The binder covered a patch of a Chryseobacterium secretion system C-terminal sorting domain-containing protein that was made mostly of loops, with aromatic side chains set among many acidic ones. All structures and binding effects described here came from computation, and none was measured.

Target sequence: MKFKLLFTALSLSLSLAAYGQNISFESAEGYTLGEINNQQGWSYYGTTTPNTATIINTTSTLGTNSANVLGTNSFDDGGIRKNVVGFNKTEFSFDYKISALDESDYFIAVRDNSNTILAAFVINYEQGNVAIYDGIIDDAIETSIDVTPNTWYNFKMVVDMTNHSVQYFLNNTSLGSKNFLTTTTGFQVIDFAYDDFDSGFTVDNIKILNADNLSTAEISQVNHLNVYPNPTTDYLHILTKENIEDVEIYDLSGKLVIRDRSGKNEISVSFLKTATYIIKVKTKQSTFSAKFSKK

Starting minibinder, 80 residues: MKLKFKYGDLVYAELDENGKVLKVSITITDLEILKQAYKSIVKQVKENNEGLTKEQVKAILRSIKALFKEHKPEIEEKLK

Co-folded model of the target and the binder:
């Protein structure tokens, strides 16, 4: 009896490690509106006080709910933190918006269990410039991209523990790559933080996915194929000038879930389960791939 | 070049065009007034930056934020 239960638990753990995690703050995931602290493994970062960080339903990118952290003018670092199960190669993405410029700086970091930063985005208060963390020099390096307040952006990083490297993206556009210390032990903690100069942020659509099964060429091909909306609910549009011959959509286990040979640039995905999928598009000239998220 | 910013009698700040602090006096003892003073000084920098580069404005704004961030613990220490 006990050995069968242990075997069952081990099988479930292996299945979860293959697919990763999706967090959209919905009731189906066990979230309720209000105080986020102690919901589903979330805790406060720094000096954040009760009722500062809450699940809300007034803005979202996936479902109806999101996590919101208020500006409280503490002039101290604050935010929310979660222990997570990362992979040897992890794709970490989220939708994010800041509430104002000229106020808080914002930090989104990945750490190991010793609190060492592997990767981070920094959004500065002056112009909303997005900086990317370099773990070798221990500094965030400005990019050419500035974000606008009250606007959702998709942030993504691909963290590779074998090469101790991270690739950074904003709205699927590469911001470059950096390295981190070889003494880091894993992708283990995520922080959504700020220095609380009276402005806050909202986060939704968090994904922590296993990227070990994807080749570098497939990741590069994702950057060449434009599909929208991403995330989607009902339809996926393929932006290409070439005549489409074949469209295949796979789940992350490699199972074919949709095949379409109609040549249309629009594919119905309304029946797909909420998850990340891979779309492959074959034309006469080329084969393209991209990842997309189904709400 | 010297850049001067003030908030009533409670804040005086003098910086060079590269954000180096030349003189500073902050006598604020209330955190809400400190917030208002900070917002006022940032507005003054943004409205009075003719002849400065984007990089110089960023350096000045970063120095001002640092001054106010450092002042908060001084308020808390005196109240104890």
């Amino acid at each position: 009896m006990k050995f069968k239960l242990l075997f069952t638990a081990l099988s479930l753990s292996l299945s979860l490690a293959a697919y990763g995690q999706n967090i959209s703050f919905e009731s189906a995931e066990g979230y309720t509106l209000g105080e986020i602290n102690n919901q589903q493994g979330w805790s406060y970062y720094g000096t954040t006080t009760p009722n500062t960080a809450t699940i809300i339903n007034t803005t979202s990118t996936l479902g109806t709910n999101s996590a919101n952290v208020l500006g409280t003018n503490s002039f101290d670092d604050g935010g929310i933190r979660k222990n997570v199960v990362g992979f040897n190669k992890t794709e970490f993405s989220f939708d994010y918006k800041i509430s104002a410029l000229d106020e808080s700086d914002y930090f989104i970091a990945v750490r190991d269990n010793s609190n060492t930063i592997l990767a981070a985005f920094v959004i500065n208060y002056e112009q909303g410039n997005v900086a990317i963390y370099d773990g070798i020099i221990d500094d965030a390096i400005e990019t050419s991209i500035d974000v606008t307040p009250n606007t959702w952006y998709n942030f993504k990083m691909v963290v590779d523990m074998t090469n101790h490297s991270v690739q950074y993206f904003l709205n699927n556009t590469s911001l470059g790559s950096k390295n981190f210390l070889t003494t880091t032990t894993g992708f283990q903690v995520i922080d959504f933080a700020y220095d609380d100069f009276d402005s806050g942020f909202t986060v939704d659509n968090i994904k922590i996915l296993n990227a070990d099964n994807l080749s570098t060429a497939e990741i590069s091909q994702v950057n060449h194929l434009n599909v929208y909306p991403n995330p989607t609910t009902d339809y996926l549009h393929i932006l290409t000038k070439e005549n489409i011959e074949d469209v295949e959509i796979y789940d992350l286990s490699g199972k074919l879930v949709i095949r379409d040979r109609s040549g249309k640039n629009e594919i119905s995905v309304s029946f797909l389960k909420t998850a990340t999928y891979i779309i492959k598009v074959k034309t006469k000239q080329s084969t393209f791939s991209a990842k997309f998220s189904k709400k | 070049m010297k850049l001067k910013f003030k908030y009533g009698d409670l804040v005086y700040a003098e910086l060079d065009e590269n954000g180096k602090v030349l003189k500073v006096s902050i006598t604020i003892t209330d955190l809400e007034i400190l917030k208002q003073a900070y917002k006022s000084i940032v507005k003054q920098v943004k409205e009075n930056n003719e002849g400065l580069t984007k990089e110089q404005v960023k350096a000045i704004l970063r120095s001002i934020k640092a001054l106010f961030k450092e002042h908060k613990p001084e308020i808390e220490e005196k109240l104890k």

Two binder helices faced this patch. The first lay against the target's Asn73, Phe75 and Phe197, while the second crossed Tyr125 and paired basic side chains with Asp105, Glu126, Asp195 and other carboxylates. Every residue named here with a number up to 72 belongs to the binder, and the rest belong to the target. Each mutant was made from, and compared with, the incumbent, the best design up to that point.

## Mutant 1: Leu31 and Tyr38

Leu31 to Gln and Tyr38 to Phe, both in the first helix, gave a much higher predicted affinity. Leu31 had made no lasting contact, whereas Gln31 rested against the target's Asn73 and formed backbone-mediated hydrogen bonds with it. Phe38 kept the tyrosine's contact with Phe197 and added Tyr125, perhaps fitting between the rings more easily without a hydroxyl.

Among other shifts, Val42 reached Tyr125 and Lys46 bonded to the Glu126 backbone, while Lys39 lost its salt bridge to Asp198. Neither substitution could be credited alone, and both were carried forward in the new incumbent.

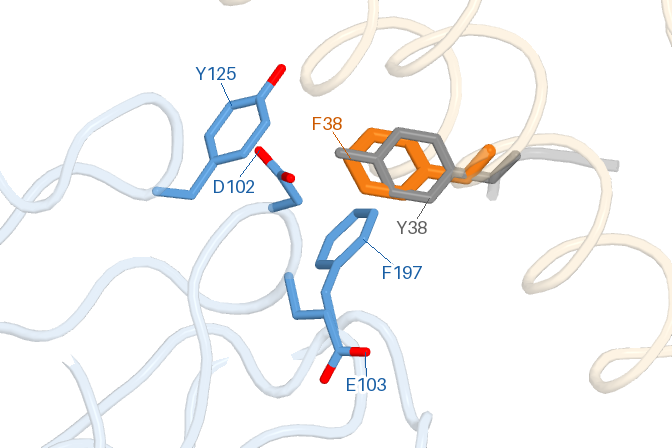
Tyr38 to Phe, with the old side chain in gray, the new one in orange, and target residues Asp102, Glu103, Tyr125 and Phe197 in blue. Only one of the repeated predictions is pictured each time, with dashes for its possible hydrogen bonds; some don't hold up in repeat predictions, and the text doesn't count them.

## Mutant 2: Leu61 and Phe68

Leu61 to Ile with Phe68 to Tyr, in the second helix, was expected to hurt badly. Leu61 had touched the target's Glu126 and made a backbone hydrogen bond with Tyr125, and Phe68 had lain against Phe75 and Phe197. The mutant could not be placed reliably on the target. Either isoleucine's branching near the helix backbone or a hydroxyl among the rings may have been responsible.

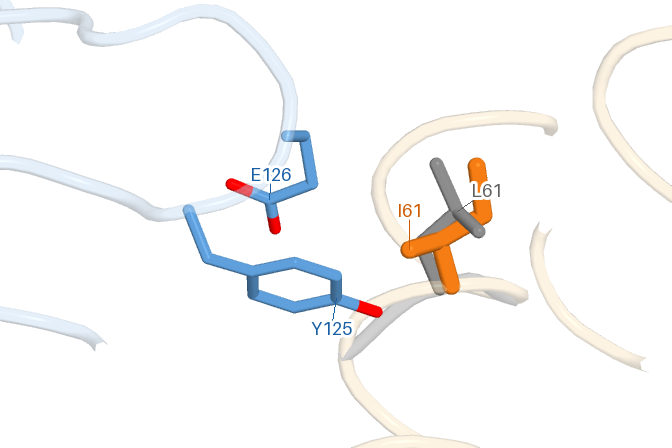
Leu61 to Ile, overlaid on the incumbent's pose beside target Tyr125 and Glu126.

## Mutant 3: Ala13

Ala13 to Leu, in the second strand, left predicted affinity far lower. Neither side chain made steady contact with the target, but Phe68 lost its packing against Phe197. The added bulk may have disturbed the fold supporting the helices.

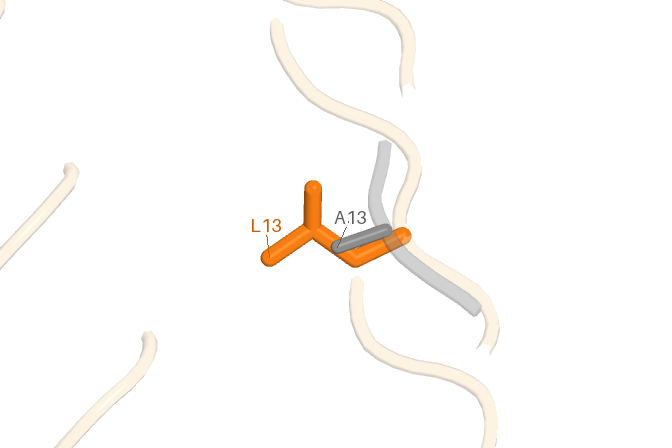
Ala13 to Leu, with the old binder overlaid on the new pose and no target residue near enough to draw.

## Mutant 4: Leu34

With Leu34 to Met, in the first helix, predicted affinity was essentially unchanged. Methionine settled against the target's Phe75, which leucine had only grazed, but Phe68 lost contact with the same ring. One contact apparently replaced another, and the incumbent stayed.

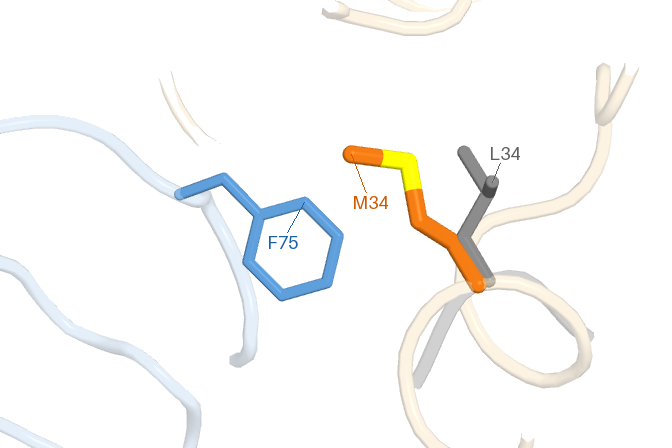
Leu34 to Met next to target Phe75.

## Mutant 5: Leu10

Changing Leu10 to Asp, in the second strand, lowered predicted affinity sharply. Leu10 had no stable target contact, and the mutant yielded no dependable complex, so the contacts offered no explanation. A new carboxylate could have destabilized the fold or been repelled by the acidic target.

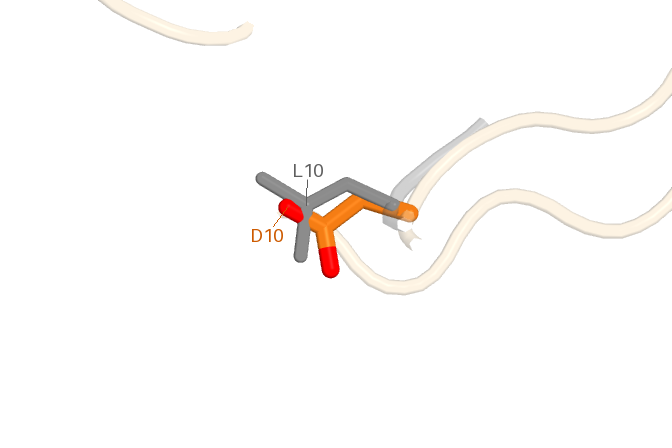
Leu10 to Asp, overlaid on the incumbent's pose, with no target residue within drawing range.

## Mutant 6: Arg62

Arg62 to Met, in the second helix, was expected to hurt greatly. Arginine had made a hydrogen bond to the target's Asn124 and a salt bridge with Glu126. Methionine instead met Tyr125 and Phe197, with the binder sitting differently. Nonpolar packing seemed a poor exchange for polar contacts that may have set the binder's orientation.

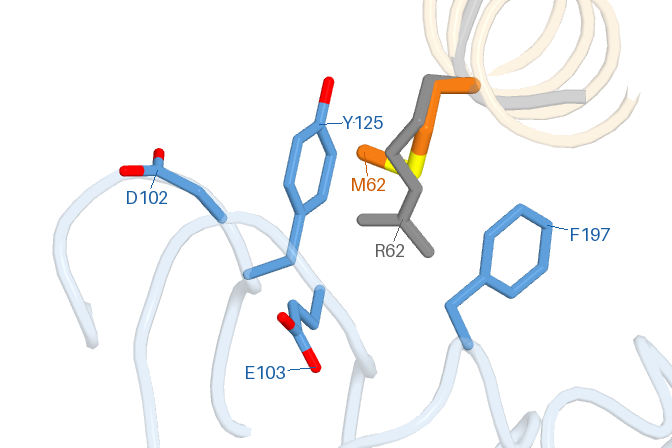
Arg62 to Met, with the old binder overlaid on the new pose near target Asp102, Glu103, Tyr125 and Phe197.

## Mutant 7: Leu34 and Lys65

When Leu34 to Val was combined with Lys65 to Glu, predicted affinity was much lower. From the second helix, Lys65 had bridged the target's Asp105 and Asp195, bonded to the Glu103 backbone, and lain along Tyr125 and Phe197. No credible binding mode remained. Repulsion between glutamate and the aspartates was a likely cause, though the valine's effect was not separated.

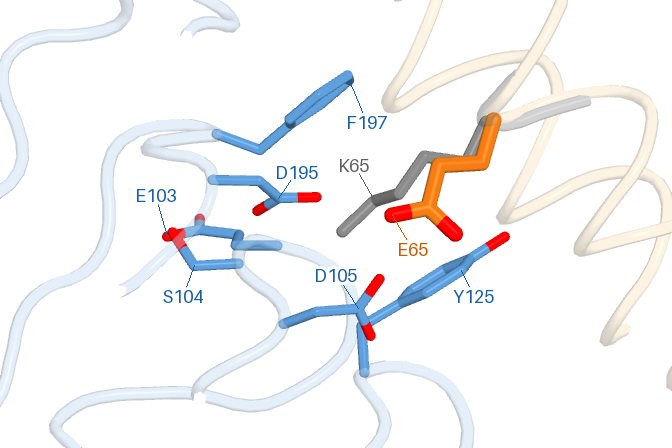
Lys65 to Glu, overlaid on the incumbent's pose among target residues including Asp105, Tyr125, Asp195 and Phe197.

## Mutant 8: Phe38

Phe38 to Trp brought a large drop in predicted affinity. The indole kept contact with the target's Tyr125 and Phe197 and extended to Asp102 and Glu103, while Lys65 lost its packing against Asp195. The larger ring touched more of the target, but it may have crowded the acidic loop and the neighboring lysine.

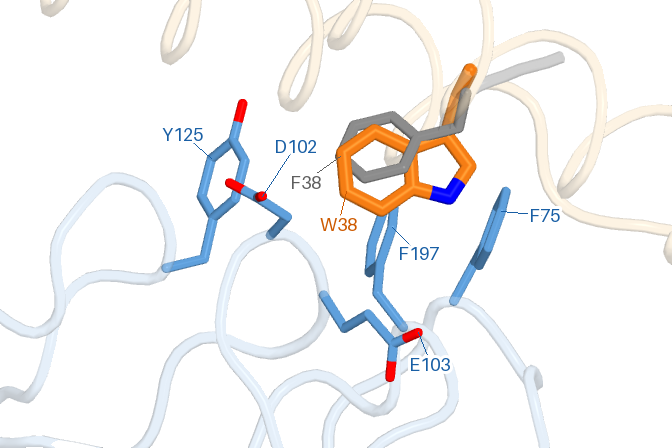
Phe38 to Trp with target Phe75, Asp102, Glu103, Tyr125 and Phe197.

## Mutant 9: Lys35

Lys35 to Met, in the first helix, was expected to hurt severely. Lysine had leaned on the target's Asn73 and formed a salt bridge with Asp198, and without it the binder's placement became uncertain. Methionine has similar length but no charge, which suggested that the charge mattered.

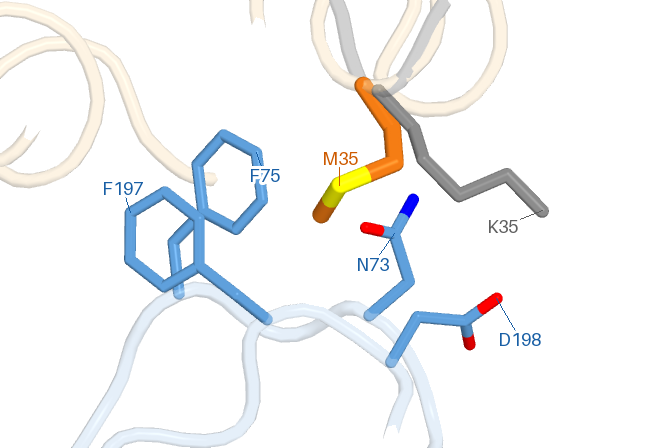
Lys35 to Met, overlaid on the incumbent's pose near target Asn73, Phe75, Phe197 and Asp198.

## Mutant 10: Phe38

After Phe38 to Leu, predicted affinity was far lower. Phenylalanine had touched both Tyr125 and Phe197 of the target, and the mutant gave no trustworthy complex. Leucine is also hydrophobic, but it probably lacked the reach and flat face needed to span those rings.

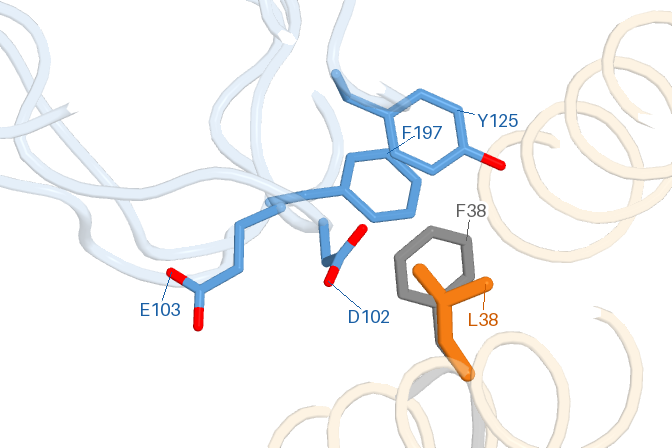
Phe38 to Leu, overlaid on the incumbent's pose beside target Asp102, Glu103, Tyr125 and Phe197.

## Mutant 11: Gln31 and Lys65

Together, Gln31 to Thr and Lys65 to Tyr were expected to hurt considerably. The new contacts could not be resolved. Threonine may have been too short to pack against the target's Asn73 as glutamine had, and tyrosine could not replace the salt bridges to Asp105 and Asp195. Each substitution's share of the loss remained unknown.

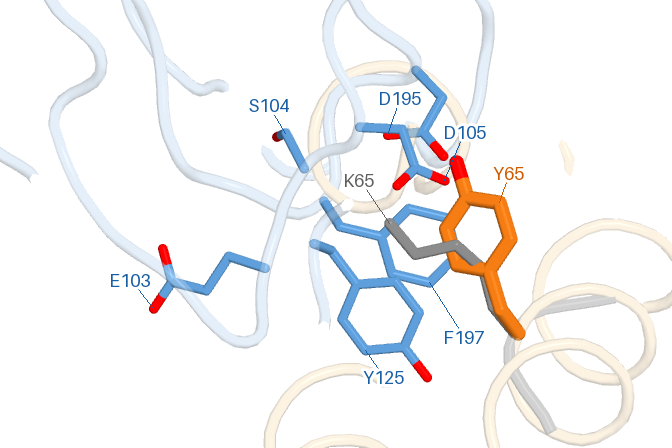
Lys65 to Tyr, overlaid on the incumbent's pose among target residues including Glu103, Asp105, Tyr125 and Asp195.

## Mutant 12: Lys35 and Leu61

Lys35 to Ala plus Leu61 to Ile made predicted affinity much lower. Alanine touched the target's Asn73 and Phe75 but gave up the Asp198 salt bridge, which passed to Lys39. Ile61 lay against Tyr125 without leucine's backbone hydrogen bond or Glu126 contact. Gln31 also lost part of its hold on Asn73, and Val42 left Tyr125. The replacement salt bridge apparently did not offset these losses across both helices.

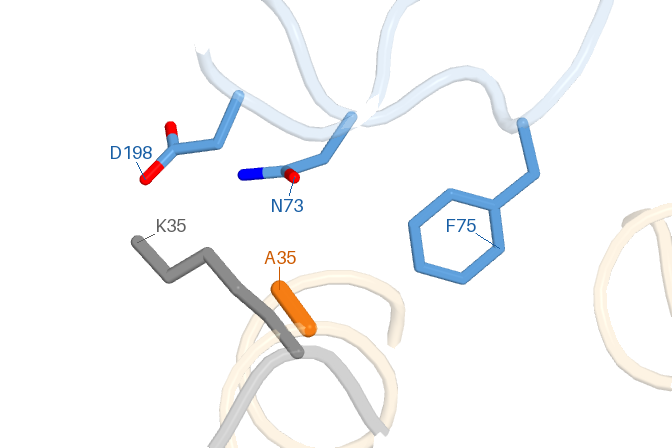
Lys35 to Ala with target Asn73, Phe75 and Asp198.

## Mutant 13: Phe38

Phe38 to Met was expected to hurt a great deal. No reliable arrangement emerged to replace the packing against the target's Tyr125 and Phe197. Taken with leucine and tryptophan, flexible methionine suggested that this site preferred a single aromatic ring.

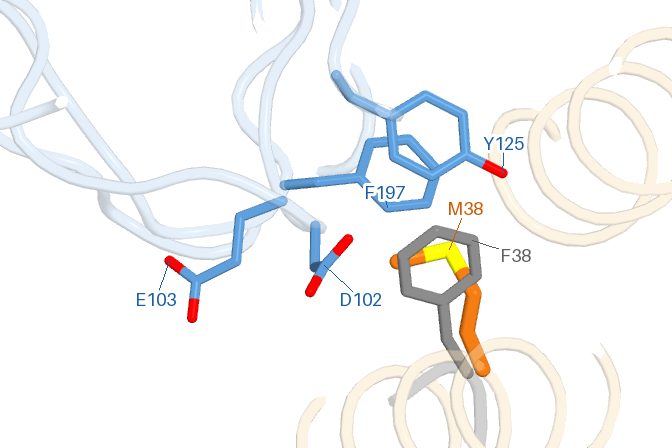
Phe38 to Met, overlaid on the incumbent's pose near target Asp102, Glu103, Tyr125 and Phe197.

## Mutant 14: Glu32

Glu32 to Gln, in the first helix, left predicted affinity about level. Both side chains only brushed the target's Asn73, and Lys46 picked up packing against Glu126. This peripheral charge seemed to matter little, and the substitution was not kept.

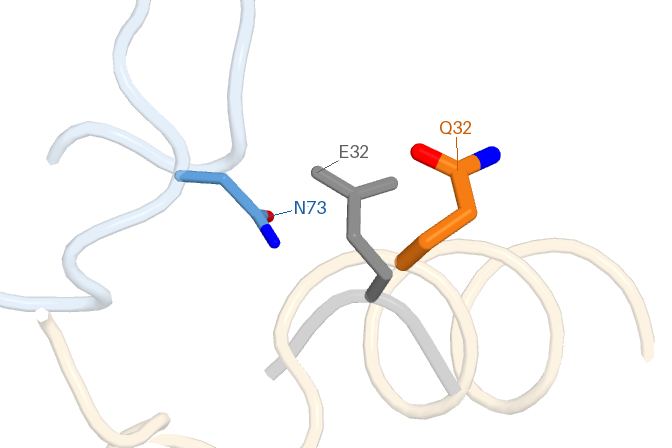
Glu32 to Gln beside target Asn73.

## Mutant 15: Gln31 and Phe68

Pairing Gln31 to Pro with Phe68 to Tyr gave a far lower predicted affinity. The complex was too uncertain to read. Proline lacks both a backbone NH and glutamine's amide, which may have weakened the link to the target's Asn73, and tyrosine again brought a hydroxyl to the position facing Phe75 and Phe197. Neither substitution was tested alone.

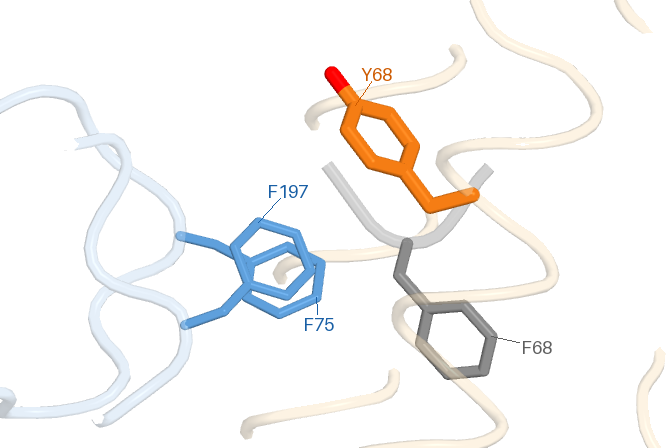
Phe68 to Tyr with target Phe75 and Phe197.

## Mutant 16: Val24

Val24 to Ser, in the third strand, was expected to help, and this mutant became the incumbent. Neither residue held a steady contact with the target, so the contacts did not explain the gain. An indirect effect through the binder's fold was possible.

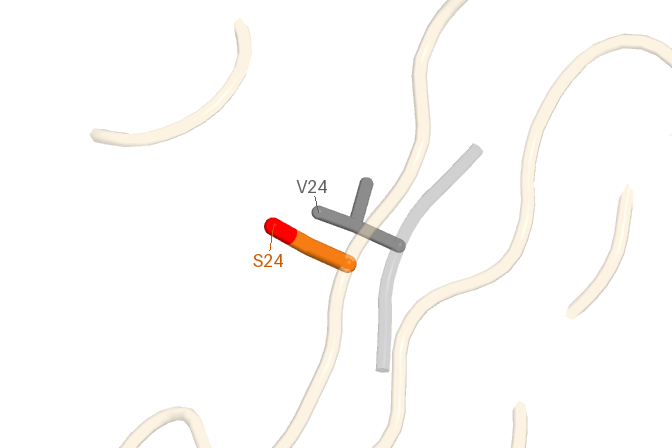
Val24 to Ser, with no target residue close enough to draw.

## The resulting design

Mutant 16 was the best design overall. It carried Leu31 to Gln, Tyr38 to Phe and Val24 to Ser, and its predicted affinity was much higher than the starting design's, with a confidently modelled interface.

Final sequence: MKLKFKYGDLVYAELDENGKVLKSSITITDQEILKQAFKSIVKQVKENNEGLTKEQVKAILRSIKALFKEHKPEIEEKLK

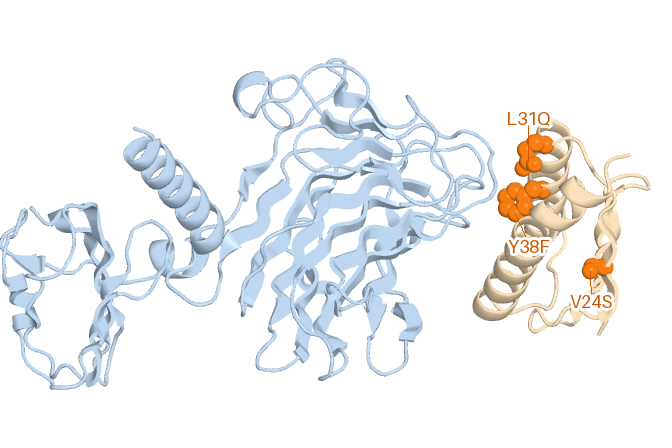
The whole final complex, with the target in pale blue, the binder in pale orange, and side chains that differ from the start as orange spheres.

The predictions favored an aromatic center bordered by positive charge. Phenylalanine suited binder position 38, against the target's Tyr125 and Phe197, and position 68, against Phe75 and Phe197. Lys35 paired with Asp198, Arg62 with Glu126 and Glu142, and Lys65 with Asp105 and Asp195. Gln31 and Leu61 supplied backbone hydrogen bonds to Asn73 and Tyr125, respectively. The evidence for positions 31, 61, 65 and 68 came only from paired substitutions.

Position 32 tolerated glutamine, and position 34 tolerated methionine. The predictions argued against removing or reversing the charges at 35, 62 and 65, against aliphatic or oversized side chains at 38, and against aspartate at 10 or leucine at 13, even though those strand positions lay outside the interface.